# Editing a minibinder against a DUF3828 domain-containing protein

The target is a DUF3828 domain-containing protein, with this sequence: MRLNAIFLAMCFTVGGLSNALAAQTATELAKAFCQTRVEDNAAGTRNLLTPSLRDAVAEAENRNDAIAKANPDDKPPFGDGIPYQTYPDLAPVCEPGTVTDTDGRTLVEVSYKFPQTPEAGWTDRIAVLSTPEGWLIDDVLYEAPADQTEALTLRMVLESAFDD

The starting minibinder has this sequence: DFEEFLESLPGMSLSQLPYAAYDFRAIYRDLIENPESPEDREEYISHLKEFRQAYLVALTERVLSSR

A model of the two together, with the target as the first chain:
């Protein structure tokens, strides 16, 4: 018997390219952020930002590129990328943590973990806003050692990196 | 030499400090995920703690003094 018209194509075309939803909670946003960090996906991280923070990043990238073009031998401040994390180490695990809602500001902990070397882990916080388009990231608060008087943020670093 | 590297951080600008963090990462990238010996692991953890403390102090001072 020839398998002419009976050969079933078991090709299940999965139309799942549109399964990305706007984050409905602060924790969902932090989980999406964590996924971009584990993947070293800077473009994905940029898509999770508020328009205001995205504009600050774009301005920093434009200034960085202008320096590189003007002097190809110079190392501009963000030649290795935008510092969305306190440390550039690529953690295999990133997990959302405690959500704090204080003074009209929502902060979500994001913990970077190295299962083989737990001492290399650290925790940042993301400042997040509910918008009509879902929850978006408005700043990144860097790890604050116990004896620091002020936490650094991504906005501070972007704003200051081009000062001579 | 790691001690020379640490001693250089306080003199770095905000444009230089991010590269120092990437340089430290590049030196120790394989050890952070797959320590090969107890000695390598202990050296990495010790250098990591010293680097991060010095780096955050330097970064904080530069950002605050630029405001």
């Amino acid at each position: 018997m020839r398998l002419n018209a009976i050969f079933l194509a078991m090709c299940f075309t999965v139309g799942g390219l549109s399964n990305a939803l706007a984050a409905q909670t602060a924790t969902e946003l932090a989980k999406a952020f964590c996924q971009t960090r584990v993947e070293d996906n800077a473009a994905g991280t940029r898509n999770l930002l508020t328009p205001s923070l995205r504009d600050a990043v774009a301005e920093a990238e434009n200034r960085n590129d202008a320096i590189a073009k003007a002097n190809p031998d110079d190392k501009p401040p963000f030649g290795d990328g935008i510092p969305y994390q306190t440390y550039p180490d690529l953690a295999p695990v990133c997990e959302p943590g405690t959500v704090t809602d204080t003074d009209g500001r929502t902060l979500v902990e994001v913990s970077y973990k190295f299962p083989q070397t737990p001492e290399a882990g650290w925790t940042d916080r993301i400042a997040v806003l509910s918008t009509p388009e879902g929850w978006l990231i408005d700043d990144v608060l860097y790890e604050a050692p116990a004896d620091q008087t002020e936490a650094l943020t991504l906005r501070m670093v972007l704003e200051s990196a081009f000062d001579d | 030499d790691f001690e020379e590297f640490l001693e250089s951080l306080p003199g770095m600008s905000l444009s230089q400090l991010p590269y120092a963090a990437y340089d430290f990462r590049a030196i120790y990238r394989d050890l952070i995920e797959n320590p090969e010996s107890p000695e390598d692991r202990e050296e990495y953890i010790s250098h990591l703690k010293e680097f991060r403390q010095a780096y955050l102090v330097a970064l904080t001072e530069r950002v605050l003094s630029s405001r």

All the structures and binding effects described here are computed predictions, not laboratory measurements.

## The middle of the interface

The Y22H+I32V mutant is predicted to leave the binder about as able to bind the target as before. Both edits sit in the binder's helix 2. Y22 rests against target D80 and P88 and hydrogen bonds to the D80 backbone; histidine keeps the packing but loses the bond. At binder position 32, isoleucine only grazes target T117, and valine grazes target F114 and T117. The lost bond therefore looks dispensable. Neither edit is kept.

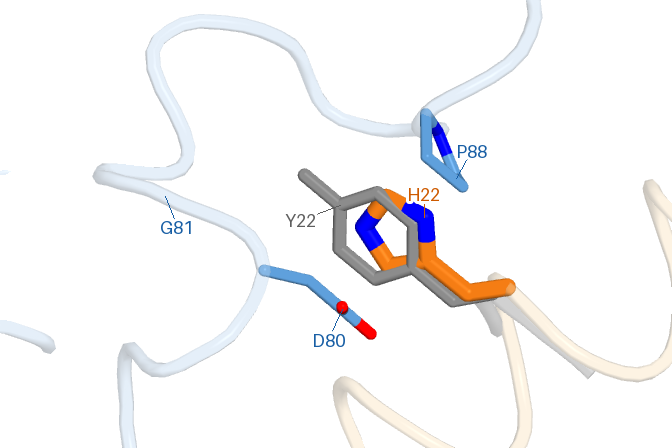
Y22H beside target D80, G81 and P88, with the old side chain in gray, the new one in orange and the target's residues in blue. Each close-up shows one of several predicted models, with close polar atoms joined by dashes; only those that persist from model to model count as bonds in the text.

Bottom line on Y22F+R52Y: predicted binding is essentially unaffected. Lacking a hydroxyl, binder F22 gives up the bond to target D80 and lies against target P88 and D89. In helix 3, Y52 keeps arginine's contact with target Y87 but loses its salt bridge to target D89 and its bond to the target A120 backbone. Binder R25 picks up both partners, which may explain why the loss costs so little. The starting design stays.

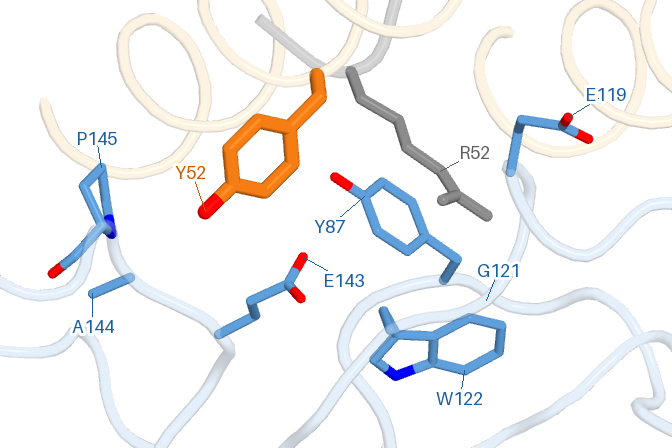
R52Y among target residues that include Y87, G121, W122 and E143.

## Along helix 3

I45N vs. the best design so far: weaker predicted binding. Binder I45 leans on target T117 and E119, while asparagine keeps only E119. Elsewhere, binder R52 loses its salt bridge to target D89 but bonds to the target G121 backbone, and binder R67 pairs with target E159. A likely reading is that a polar amide covers this patch less well than a branched hydrocarbon. The edit is dropped.

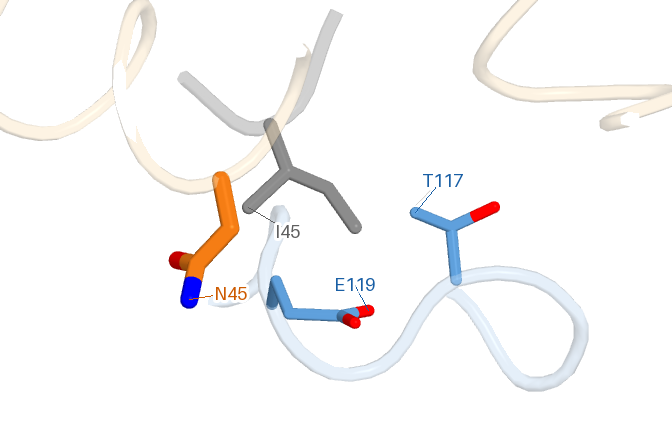
I45N next to target T117 and E119.

The L64A mutant is expected to leave the binder less able to bind the target. Near the end of helix 3, neither leucine nor alanine touches the target consistently, so the contacts do not explain the result. Leucine might support the binder's own fold, but that is a guess. L64 stays.

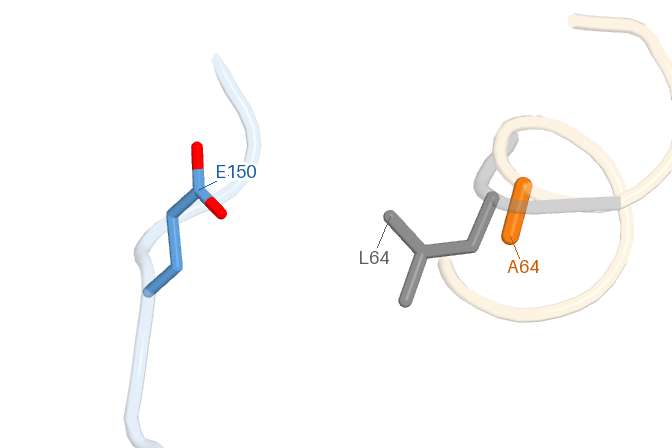
L64A, shown with target E150.

Bottom line on R41T+V63I: poorer predicted binding. Early in helix 3, R41 forms a salt bridge with target E119 and a hydrogen bond to the target Q116 backbone; the short, neutral threonine holds neither. Toward the other end, I63 keeps valine's contacts with target L152 and M156 and adds target V157. Losing the arginine is the more obvious suspect, but the pair cannot separate the two effects. Both edits are discarded.

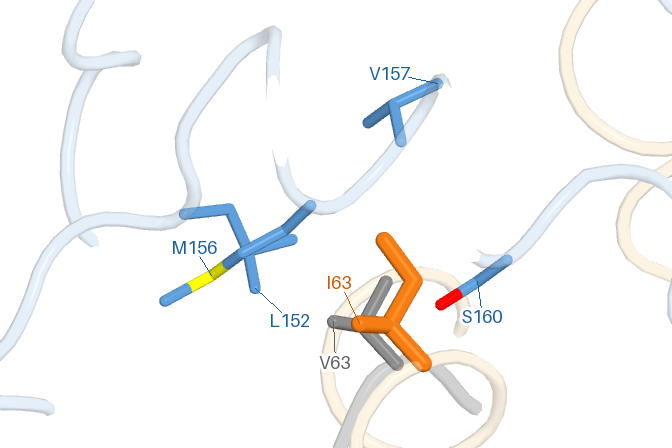
V63I facing target L152, M156, V157 and S160.

## The two ends of helix 2

Y19P vs. the best design so far: roughly equivalent in predicted binding. Binder Y19 lies along target K75, P76 and D80 and bonds to the backbone of target P76 and G79. Proline cannot donate such bonds and simply sits against target K75 and P77, while binder T60 gains a contact with target L152. The tyrosine's bonds apparently add little overall, and proline is often tolerated early in a helix. The edit is not adopted.

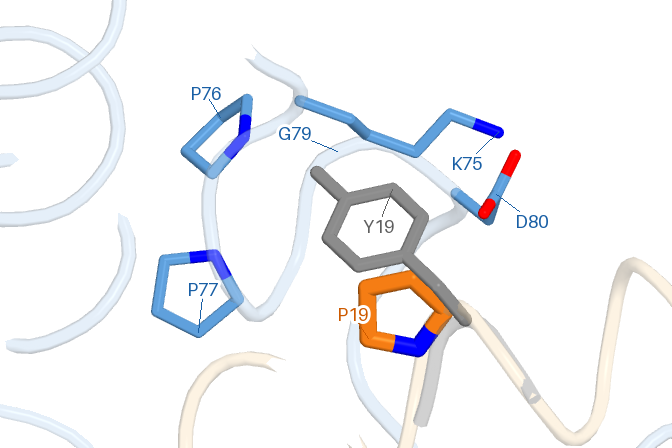
Y19P beside target K75, P76, P77, G79 and D80.

The L14K+I32F mutant is predicted to bind about as well as the best design so far. Binder K14 preserves leucine's contacts with target S160 and A161 and adds a bond to the S160 backbone. The larger F32 turns a glancing touch on target T117 into packing against target F114, T117 and A120. However, binder L59 loses target Y142, and binder S66 loses its bond to target S160. The gains and losses may cancel, and neither edit is carried forward.

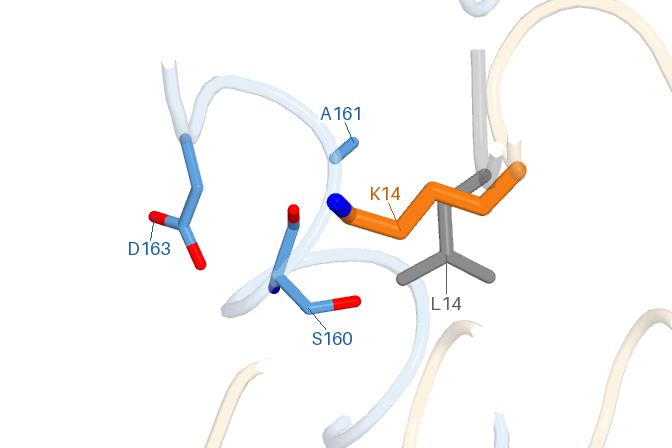
L14K near target S160, A161 and D163.

## The target surface around Y87 and A120

Bottom line on L48A+R52K: much poorer predicted binding. In the middle of helix 3, L48 touches target A120, which alanine no longer reaches. K52 stays against target Y87 and bonds to the target G121 backbone, but lacks arginine's links to target D89 and A120. Binder R25 now pairs with D89 and binder Y44 meets A120, without rescuing the design. Weakening two neighboring turns of the helix may be too much at once, though this mutant cannot apportion the blame. Both edits are dropped.

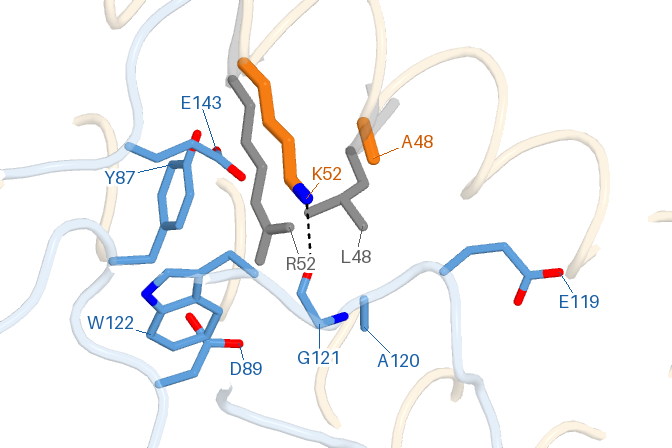
L48A+R52K with target residues that include Y87, D89, A120 and G121.

## The target's P77 loop and S160 helix

P18Y vs. the best design so far: stronger predicted binding. In helix 2, P18 only brushes target P77, whereas tyrosine reaches target F78 and P83. Aromatic rings pack well against both phenylalanine and proline, so the new ring plausibly covers nonpolar surface that was going unused. Removing proline may also steady the helix. Nearby, binder S15 gains a bond to the target K75 backbone, while binder L14 loses target S160 and binder Y19 loses its bond to target G79. P18Y is carried forward.

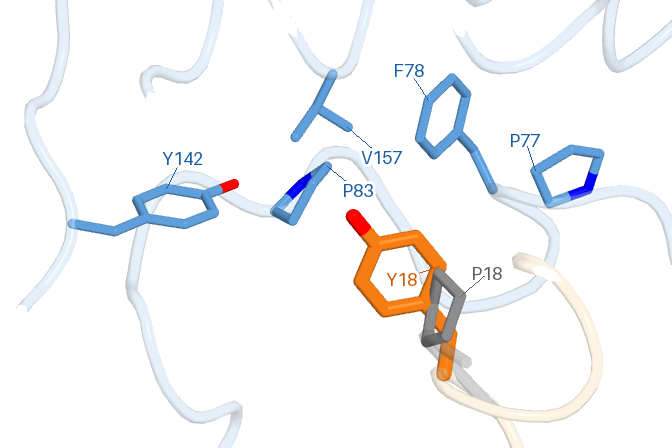
P18Y with target P77, F78, P83, Y142 and V157.

The F24T+V63N mutant, built on P18Y, is predicted to leave the binder better able to bind the target. Binder V63 now touches target L152, M156 and V157. Asparagine gives up M156, keeps the others and hydrogen bonds to target S160, so a small amide seems to suit this border between nonpolar side chains and a hydroxyl. Position 24 in helix 2 has no lasting target contact with either residue, but an indirect effect is possible, so neither edit can take the credit alone.

The interface also shifts at a distance: binder R25 gains target Y87 and a salt bridge to target D89, while binder Y18 loses target F78 and binder Y19 loses target K75. Both edits join P18Y in the best design so far.

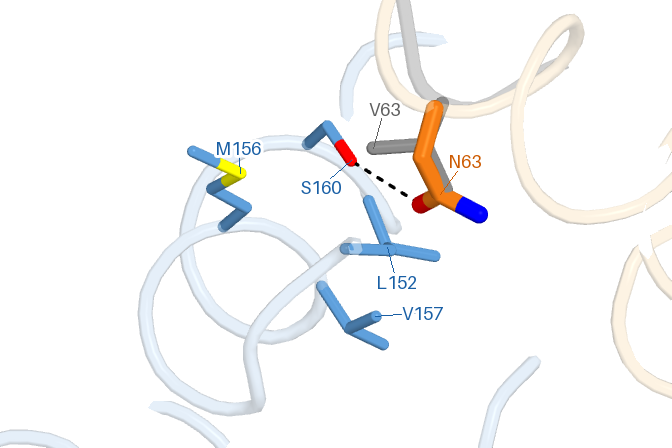
V63N facing target L152, M156, V157 and S160.

## The target loop from E143 to D147

Bottom line on R52K: predicted binding is about the same. In the best design so far, binder R52 now forms a salt bridge with target E143 and hydrogen bonds to target Y87 and the target G121 backbone. Lysine keeps only the salt bridge, suggesting that a positive charge is enough here. This casts suspicion on L48A in the earlier pair, although position 52 had different partners then. R52 is retained.

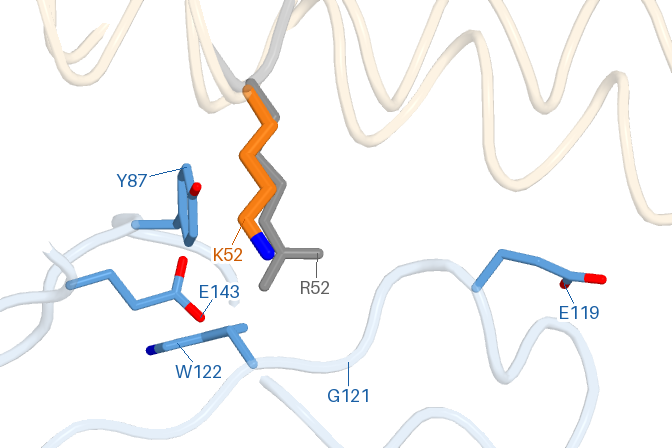
R52K with target Y87, E119, G121, W122 and E143.

D40E+Q53E vs. the best design so far: equivalent in modelled binding. Both edits are in helix 3, where position 40 stays clear of the target. E53, like glutamine, lies against target P145 and A146 and bonds to the A146 backbone. The two side chains have nearly the same shape, which seems to matter more here than charge. Neither edit is kept.

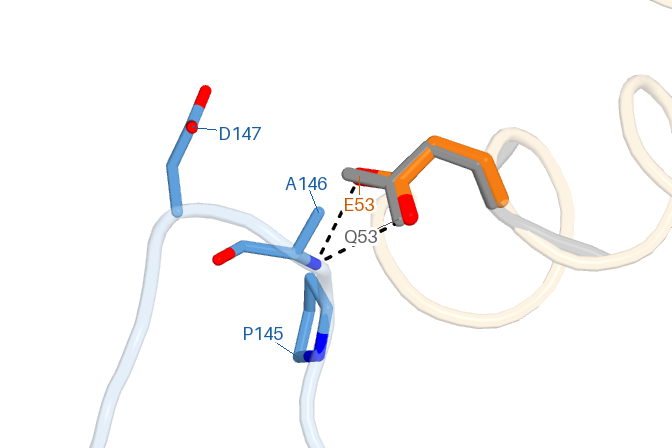
Q53E beside target P145, A146 and D147.

## The binder's arginines and their neighbors

The Y22F+R25Q mutant is expected to leave the binder far less able to bind the target. Binder R25 lies against target Y87, D89 and W122, forms a salt bridge with D89 and bonds to the target A120 backbone. The shorter, uncharged glutamine merely skims target P88. The whole binder sits differently, with F22 leaving target P88 for target P83, Y142 and V157. Since Y22F was tolerated in an earlier pair, R25Q is the likelier cause, though no mutant tests it alone. Both edits are rejected.

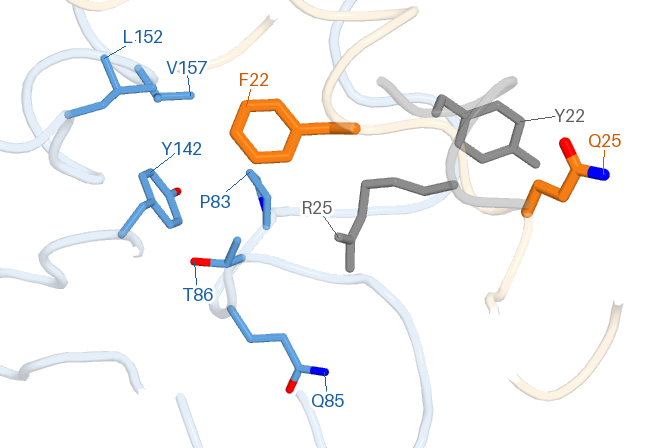
Y22F+R25Q, with the old binder laid onto the new pose, near target residues that include P83, Y142 and V157.

Bottom line on R52K+Q53E: no real change in predicted binding. Binder K52 again keeps the salt bridge to target E143 while losing the bonds to target Y87 and G121. Binder E53 again matches glutamine's contacts with target P145 and A146. These conservative edits appear to be tolerated side by side too, but they are not carried forward.

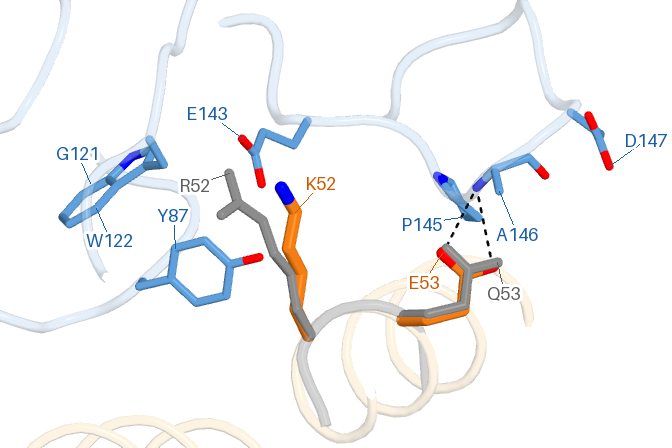
R52K+Q53E with target residues that include Y87, E143, P145 and A146.

E33R+R52H vs. the best design so far: far weaker predicted binding. In helix 2, E33 touches target Q116, whereas R33 pairs with target D89 and the binder takes up a different placement. H52 contacts and hydrogen bonds to target Y87 but loses target G121 and E143. Histidine is short and mostly neutral, so it is a poor salt bridge partner, and the added arginine may compete with binder R25 for D89. Neutral Y52 was tolerated in an earlier pair, so lost charge at that position need not be the cause. Both edits are dropped.

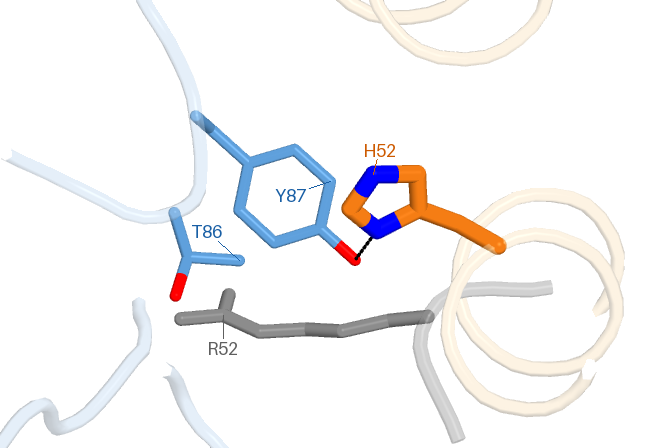
R52H beside target T86 and Y87, with the old binder laid onto the new pose.

The R29L+R62Y mutant is predicted to leave the binder less able to bind the target. In helix 2, L29 preserves arginine's packing against target F114, T117 and A120 but cannot form its salt bridge to target D89. In helix 3, Y62 gives up a salt bridge to target D164 for a faint touch on target A161. Binder Y18 gains contacts around target Y87, while binder L14, S15 and A21 each lose some packing. The missing charge pairs are a plausible cause, though their shares are unknown. Neither edit is kept.

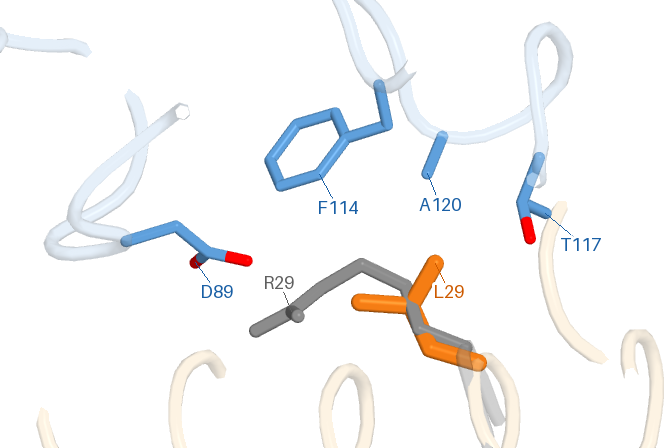
R29L with target D89, F114, T117 and A120.

## The whole interface

The best design overall is P18Y+F24T+V63N, which is predicted to bind far better than the starting design, with a confidently modelled interface.

Its sequence is: DFEEFLESLPGMSLSQLYYAAYDTRAIYRDLIENPESPEDREEYISHLKEFRQAYLVALTERNLSSR

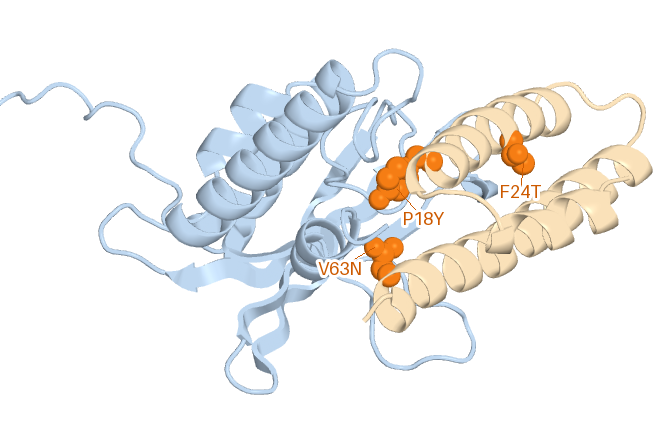
The whole final complex, with the target in pale blue, the binder in pale orange and the side chains changed by P18Y+F24T+V63N as orange spheres.

The predictions favor a binder that meets this target's acidic residues with long, positive side chains. Binder R25 and R29 pair with target D89, R41 with target E119, R52 with target E143 and R62 with target D164. Lysine serves about as well at position 52 in the final design; the evidence for the other arginines comes from paired edits.

Between these charges, the predictions favor nonpolar bulk: tyrosine at binder position 18 against target P83, isoleucine at 45 beside target E119, and probably leucine at 48 against target A120. They also favor asparagine at binder position 63, within bonding reach of target S160, together with threonine at 24. Binder positions 14, 19, 32, 40 and 53 appear more forgiving.

The changes to avoid, on this evidence, are shrinking L64, putting a small polar residue at 45, trimming L48 and R52 together, and combinations that remove the arginine at 25, 29, 41 or 62. The predictions particularly disfavor disturbing the charges facing target D89 and E143 as Y22F+R25Q and E33R+R52H do, since both reposition the whole binder and sharply weaken its expected binding.